Q: What are the two sequences?

A: The target is the phosphocarrier protein HPr from an unclassified Lachnospiraceae bacterium: MRQFDFNITSEIGMHARPAAGVAREAERYKSKISITHDDITLNGKSIIGLVALKARFGDDLTITIDGPDEDEAEKGMRKALKENLG

The starting binder is a nanobody, numbered sequentially rather than by an antibody scheme: EVQLLESGGGLVQPGGSLRLSCAASGRTVSDFFMGWFRQAPGKGREFVATIFDSEDNTYYGDSVKGRFTISRDNSKNTAYLQMNSLRAEDTAVYYCAAYDPRNPDSANGGEFQYWGQGTQVTVSS

Computed backbone of the complex, before any changes:
Amino acid sequence: MRQFDFNITSEIGMHARPAAGVAREAERYKSKISITHDDITLNGKSIIGLVALKARFGDDLTITIDGPDEDEAEKGMRKALKENLG
Amino acid sequence: EVQLLESGGGLVQPGGSLRLSCAASGRTVSDFFMGWFRQAPGKGREFVATIFDSEDNTYYGDSVKGRFTISRDNSKNTAYLQMNSLRAEDTAVYYCAAYDPRNPDSANGGEFQYWGQGTQVTVSS
Repeated sequence: MRQFDFNITSEIGMHARPAAGVAREAERYKSKISITHDDITLNGKSIIGLVALKARFGDDLTITIDGPDEDEAEKGMRKALKENLG
Repeated sequence: EVQLLESGGGLVQPGGSLRLSCAASGRTVSDFFMGWFRQAPGKGREFVATIFDSEDNTYYGDSVKGRFTISRDNSKNTAYLQMNSLRAEDTAVYYCAAYDPRNPDSANGGEFQYWGQGTQVTVSS
């Protein structure tokens, strides 16, 4: 299991387009990927769940990855989060 | 209890247009993220479109982007799917769906919570 934090620096936050980018990367992996904001944890592979987190500029996310490809998934997710929410 | 009822399906020629409606009852459509899905015979359910918390916060499946438009009218408590430039490949049962972002699911959730019964769209010469 891997877990890390990410701070949102995008002014628009978790909008549909950035959420789609994050979810698309997450879908590449067999691992279960969860994203937590303000004690609400949702499926990192779900665009509607990601938008429903209502995460905004300056908010912190916690990413939890658990599965057979978790090392590769962490690297990919860190990059996707920076590209879409950074 | 939330109920969704689709209407507006039918038979249409290729290149034609059709507007589907999804009437909500029990709660206002403005409370939800609204979505459309479709299922052709022998295939899995395919994502078509979602409208989130504003009119410009939308997302479309690649196969329909530029041809279909999702919208809602809060005064009629109804979501719409405007389908233009229809093709034979658009033939499917179309389902309306709703997700309540004020009551989000756990990490195993994040899926639409309420579903209509579907309306048939057939695109044929």

All structures and binding effects here are predictions from computer-generated interfaces, not measurements.

Q: Where does the nanobody sit?

A: It covers the target's helical residues I47, I48, V51 and A52, using F33 from CDR1, F52 and Y59 from CDR2, and Y99 and F112 from CDR3. CDR2 also reaches target H15, A16, A20 and R24, while CDR3 extends to target L42 and S46.

Q: Say we engineer D105N into CDR3, where the aspartate grazes target L42. Gain, loss, or no real change?

A: No real change is predicted, so the starting design remains the incumbent, the best so far. The asparagine only brushes target I40, T41 and L42, suggesting that this charge matters little. Elsewhere, binder K65 comes near the similarly charged target R17.

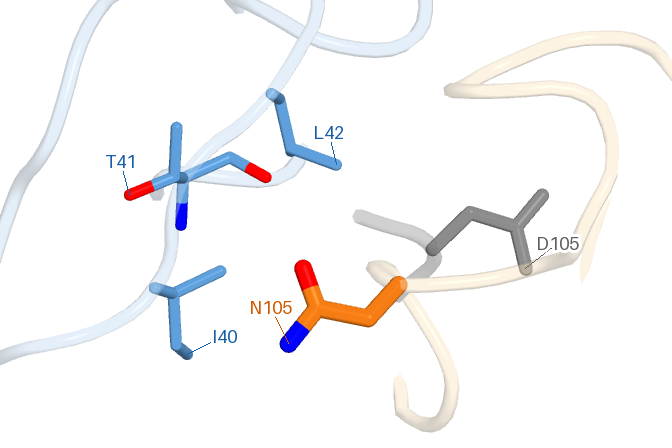
D105N beside target I40, T41 and L42, with the old side chain gray, the new one orange and target residues blue. Throughout, dashed lines are the polar contacts of just the one model drawn; the text goes by what most predictions agree on, which may be fewer bonds.

Q: Your verdict on Y99F, P104I, D105N and G109V: help, hindrance or neither? In CDR3, Y99 rests on target I48 and A52, and P104 on L42; D105 skims L42 and G109 skims N43.

A: Neither, by prediction, and the incumbent stays. F99 keeps both contacts, so the hydroxyl seems dispensable. I104 shifts to target I40 and A52, V109 takes up L42, and N105 has no steady partner. Hydrophobic contact appears mostly redistributed.

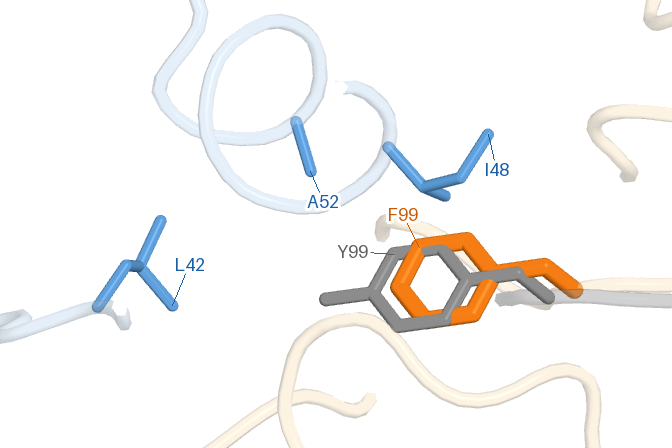
Y99F with target L42, I48 and A52.

Q: Before I order D53Y, at a CDR2 position with no steady target contact, does it hurt?

A: Yes, predicted binding suffers badly, and the change is dropped. No reliable binding arrangement emerges. With no contact to lose, the interface offers no clear explanation.

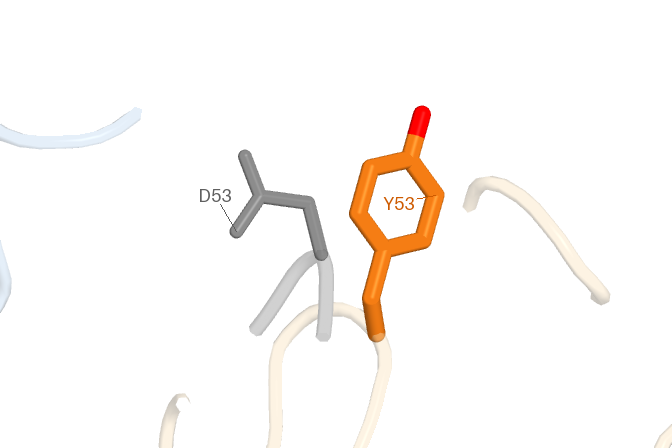
D53Y laid onto the incumbent's pose, with no target residue close enough to draw.

Q: What happens with F52W, T58K and G110R? Binder F52 lies against target A16, I48 and V51, T58 grazes A16, and G110's backbone hydrogen-bonds to S46.

A: Binding likely falls sharply, so none is kept. The complex cannot be placed with confidence. Three larger side chains may crowd the site, but their effects are inseparable.

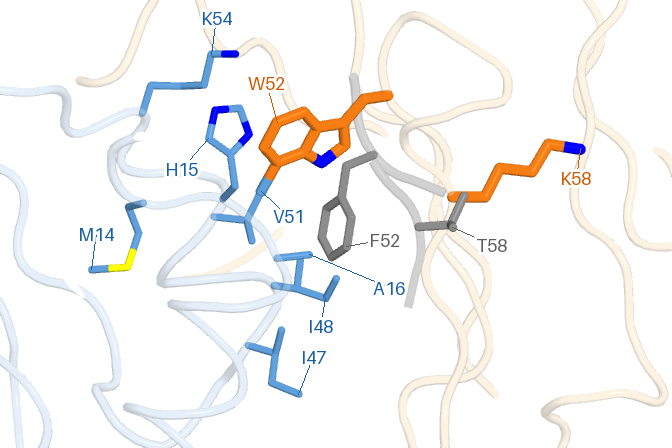
F52W and T58K near target H15, A16, I47, I48 and V51.

Q: Take F52K, D56M and N57T in CDR2. F52 covers that same hydrophobic patch, D56 brushes target H15, and N57 lies against H15, hydrogen-bonding to it and to A16's backbone. Gain or loss?

A: A large predicted loss, with no dependable pose, and the incumbent holds. Lysine would put a charge on a nonpolar surface, and threonine may be too short for asparagine's hydrogen bonds.

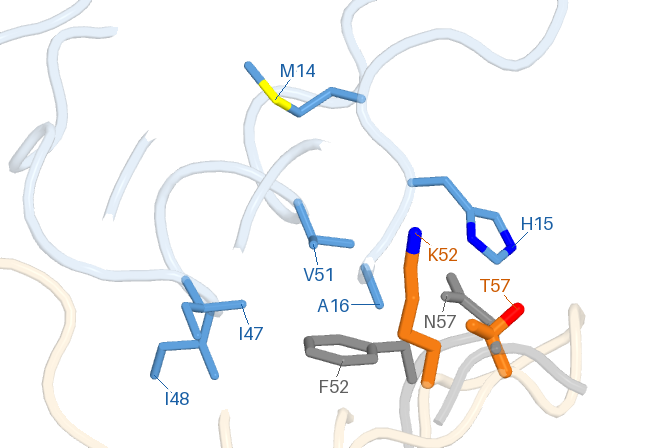
F52K and N57T laid onto the incumbent's pose near target H15, A16, I48 and V51.

Q: Are F33W, D105N and G110A a help or a hindrance? Binder F33 sits on target V51 and A52, D105 skims L42, and G110 bonds to S46.

A: A predicted hindrance, so they are discarded. W33 adds target I48 to its contacts, N105 still skims L42, and A110 meets I48 but loses the S46 bond. That loss or tryptophan's bulk may outweigh the extra packing.

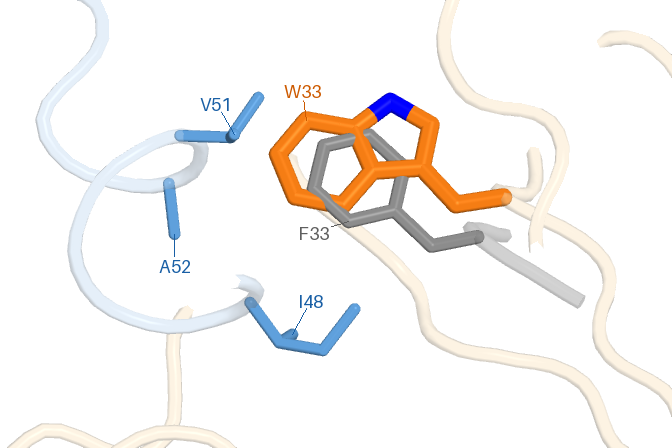
F33W with target I48, V51 and A52.

Q: Does it hurt to make F33T, F52E and Y99R? Together, these binder rings cover target A16, I48, V51 and A52.

A: Yes, binding is expected to suffer heavily, and the incumbent stays. No trustworthy pose remains. Removing three aromatic rings at once probably strips away too much hydrophobic cover.

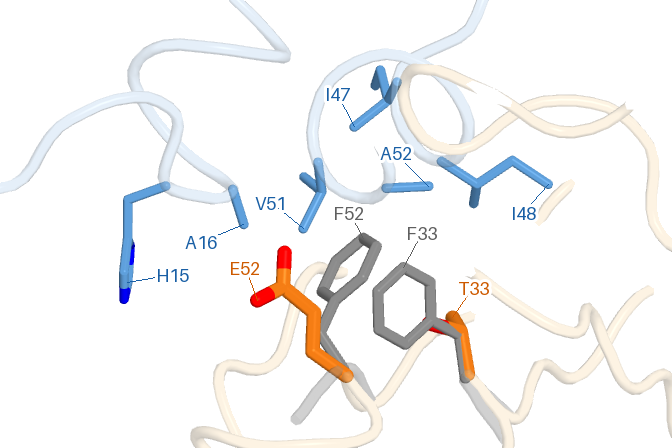
F52E and F33T laid onto the incumbent's pose near target A16, I48, V51 and A52.

Q: What happens in the Y59Q variant? This CDR2 tyrosine leans on target A20 and I47 and hydrogen-bonds to R24.

A: Binding likely drops steeply, with no convincing placement, so tyrosine stays. This step isolates the position. Glutamine can hydrogen-bond too, so the missing ring against A20 and I47 is a plausible cause.

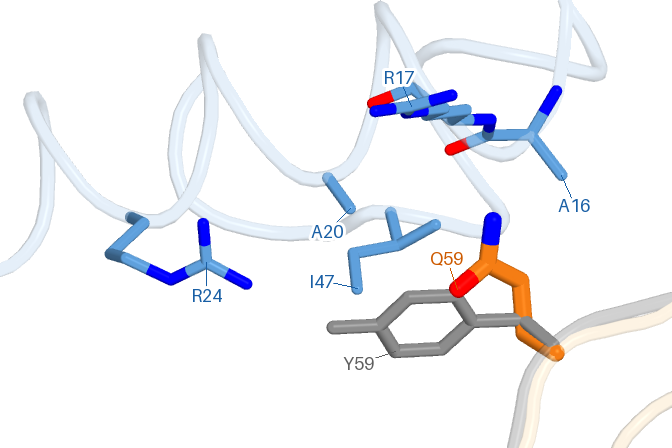
Y59Q laid onto the incumbent's pose near target A20, R24 and I47.

Q: Say we introduce D56G, G110D and E111D. Binder D56 grazes target H15, G110 bonds to S46, and E111 grazes I48. Gain, loss, or no real change?

A: A large predicted loss, and the set is rejected. The pose becomes uncertain. Altered flexibility in two loops could be responsible, but the contacts identify no culprit.

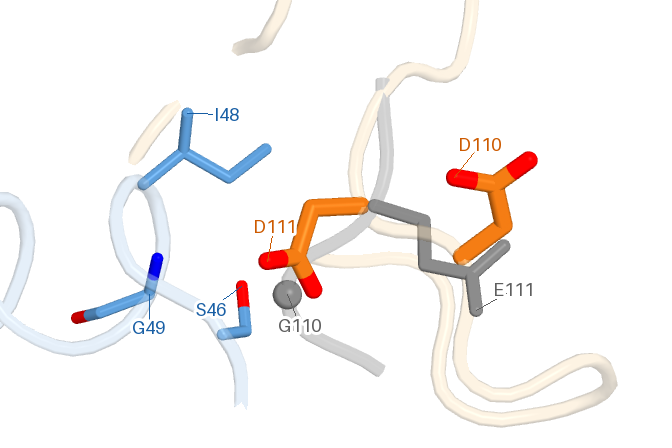
G110D and E111D laid onto the incumbent's pose near target S46, I48 and G49.

Q: Your verdict on P101S, D105E, A107V and F112R in CDR3? P101 brushes target A52, D105 and A107 brush L42, and F112 presses on I48.

A: A severe hindrance in the prediction, with no settled pose, so the incumbent stands. Trading phenylalanine for arginine beside I48 is a reasonable suspect, though losing a proline could also loosen the loop.

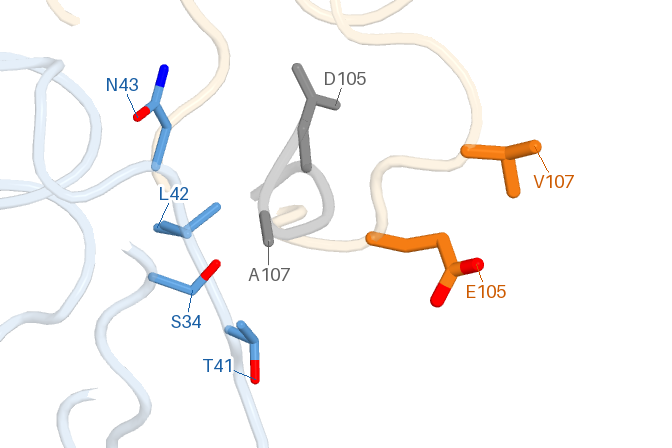
A107V and D105E laid onto the incumbent's pose near target S34, T41, L42 and N43.

Q: Would F52Q, T58M, A107Y and E111F hurt? Binder F52 contacts target A16, I48 and V51, while the others lightly touch A16, L42 and I48, respectively.

A: Yes, predicted binding suffers greatly, and none is retained. No credible arrangement appears. Every replacement of F52 so far accompanies a large loss, which suggests phenylalanine fits well, although none comes alone.

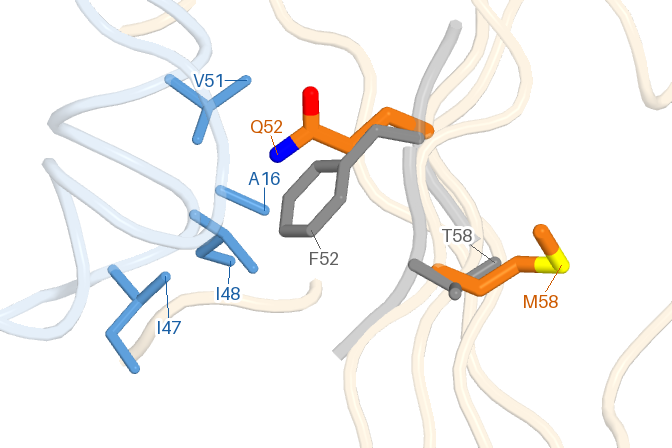
F52Q and T58M laid onto the incumbent's pose near target A16, I47, I48 and V51.

Q: What happens with E55P, N57D, S106E and G110D? Binder E55 has no steady contact, N57 bonds to target H15 and A16, S106 skims T41 and L42, and G110 bonds to S46.

A: Binding likely goes up, and all four enter the new incumbent. D57, shaped like asparagine, preserves both hydrogen bonds. P55 has no steady partner, E106 brushes target I40, T41 and L42, and D110 rests against S46 in place of the backbone bond. Binder D53 gains a salt bridge to target K54. That bridge or a stiffer CDR2 may contribute, but no change is isolated. G110D also belongs to an earlier losing set, so its company seems to matter.

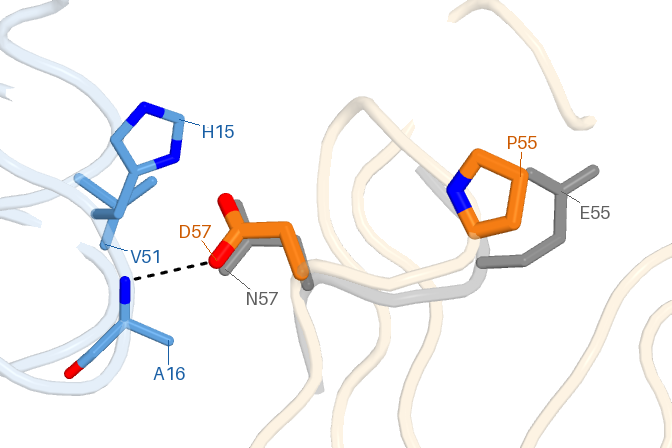
N57D and E55P with target H15, A16 and V51.

Q: Suppose we add F33W, N108Q and G109Q. Binder F33 lies on target V51 and A52, N108 has no steady contact, and G109 skims L42 and N43. Gain or loss?

A: A large predicted loss, so the incumbent is unchanged. W33 again adds target I48, Q108 finds no partner, and Q109 packs against L42 and N43, bonding to N43's backbone. However, the bridge from binder D53 to K54 disappears, as does the packing of D57 on H15 and P104 on L42. The larger side chains may displace the loops.

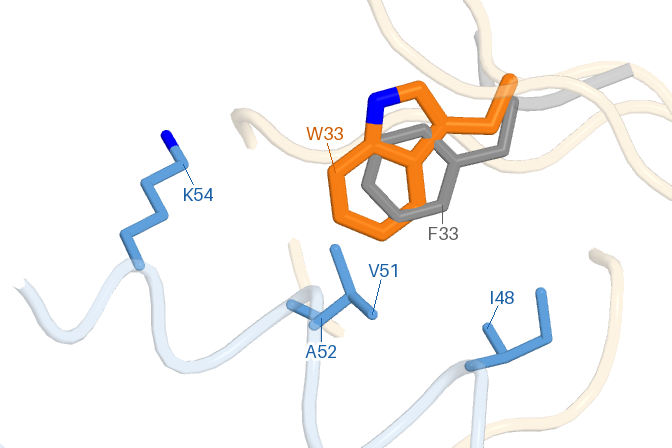
F33W with target I48, V51, A52 and K54.

Q: Are F33N, D57A, Y99A and D105E a help, a hindrance or neither? Binder F33 and Y99 cover target I48, V51 and A52 between them, D57 bonds to H15 and A16, and D105 grazes the strand around L42.

A: A major predicted hindrance, without a reliable pose, and they are set aside. Losing two large side chains and a hydrogen-bonding anchor together probably leaves too little support.

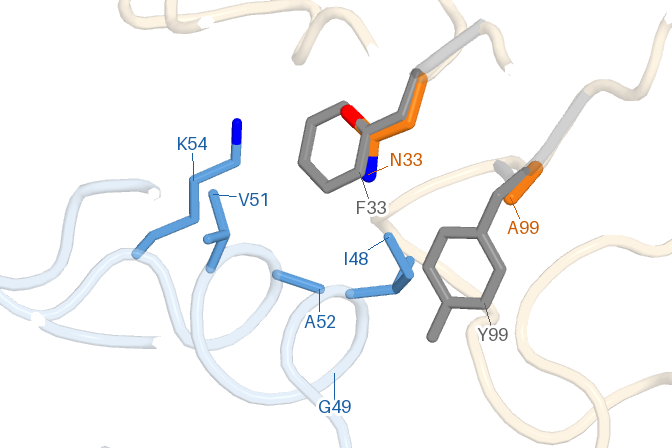
F33N and Y99A laid onto the incumbent's pose near target I48, V51 and A52.

Q: Before I order P104A, does it hurt? That CDR3 proline rests on target L42.

A: No, it is predicted to help, and it joins the incumbent. Alanine keeps the L42 contact. Binder E106 now forms a salt bridge with target K32 and a hydrogen bond with S34, while P101 meets K54. A small residue without proline's backbone constraint may let the loop settle against the target's strands.

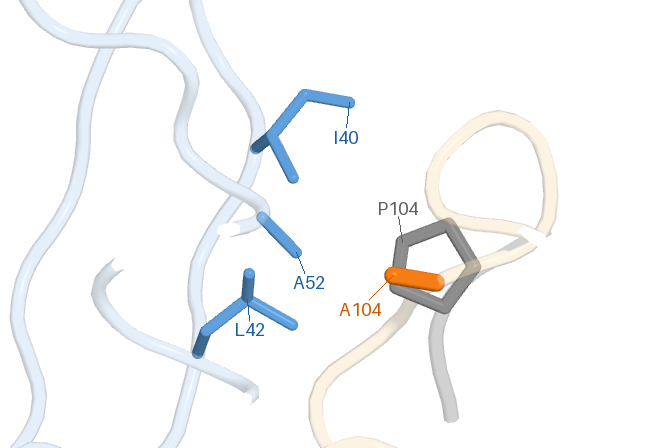
P104A with target I40, L42 and A52.

Q: What happens with D53Y, Y99K and D105N? Binder D53 pairs with target K54, Y99 lies on I48 and A52, and D105 brushes T41 and L42.

A: Binding likely rises, and all three are carried forward. Y53 trades the salt bridge for packing on target V51 and K54 and a hydrogen bond to A52's backbone. K99 keeps I48, presumably through its hydrocarbon stem, and N105 retains its light contacts. Binder E106 gains packing on N43 and D110 a hydrogen bond to S46, while D57 loses its bond to H15 and P101 leaves K54.

D53Y alone is strongly unfavorable in the starting design's prediction, so its effect seems to depend on the surrounding loops. Credit here belongs to the combination.

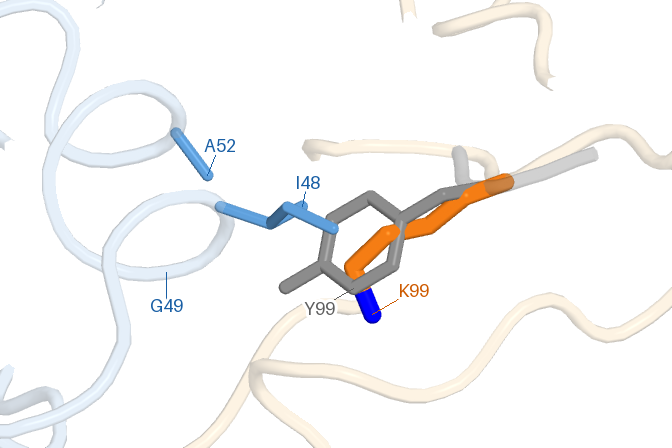
Y99K with target I48, G49 and A52.

Q: Say we make N105G, where the binder's asparagine only grazes target T41 and L42. Gain, loss, or no real change?

A: A large predicted loss, so asparagine stays. Glycine still skims L42, but neighboring E106 loses its packing on target N43. Since aspartate and asparagine score alike here in the starting design, glycine's flexibility may be the problem, unsettling the loop.

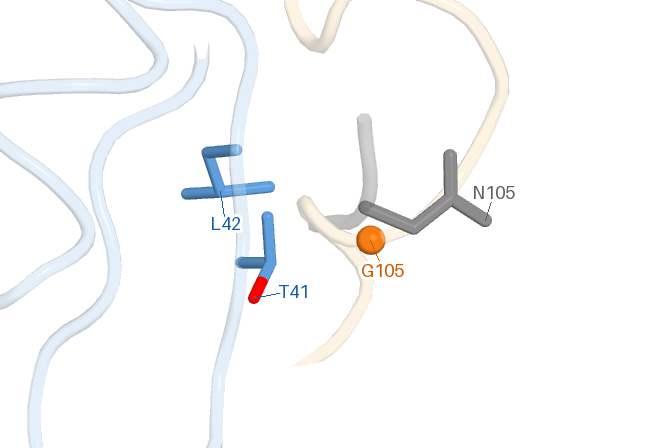
N105G with target T41 and L42.

Q: Which design is best overall?

A: The incumbent carrying D53Y, E55P, N57D, Y99K, P104A, D105N, S106E and G110D: EVQLLESGGGLVQPGGSLRLSCAASGRTVSDFFMGWFRQAPGKGREFVATIFYSPDDTYYGDSVKGRFTISRDNSKNTAYLQMNSLRAEDTAVYYCAAKDPRNANEANGDEFQYWGQGTQVTVSS

It is predicted to bind far better than the start, with a confidently modelled interface.

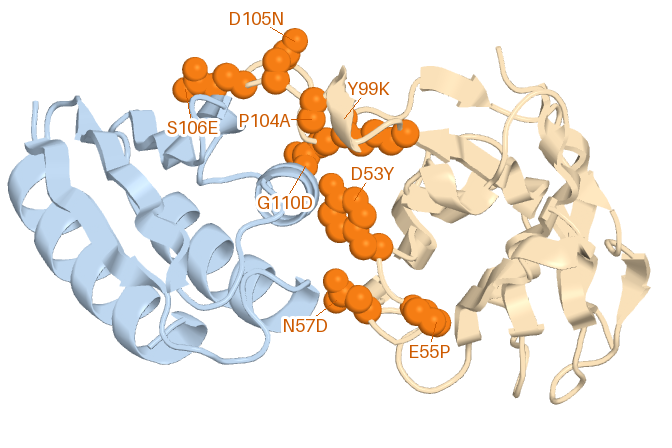
The final complex, with the target pale blue, the binder pale orange and side chains that differ from the start as orange spheres.

Q: What does this target want from a binder?

A: The predictions favor hydrophobic cover over target I48, V51 and A52, supplied by binder F33, F52 and F112, with Y59 on target A20 and I47. In the final setting, binder Y53 extends that cover to K54, P101 rests on A52, and position 99 accepts a long lysine against I48.

Around the edge, they favor polar partners: aspartate or asparagine at binder 57 for target H15 and A16's backbone, glutamate at 106 for K32 and S34, and aspartate at 110 for S46. Alanine suits binder 104 against target L42, and G109 makes a backbone hydrogen bond with target G49.

They disfavor glutamine at binder 59 and glycine at 105. Less certainly, since these changes come in groups, they disfavor tryptophan at 33 and polar or charged replacements for the three phenylalanines. Extra contacts at one position often fail to improve predicted binding, so each change is best judged with its whole loop.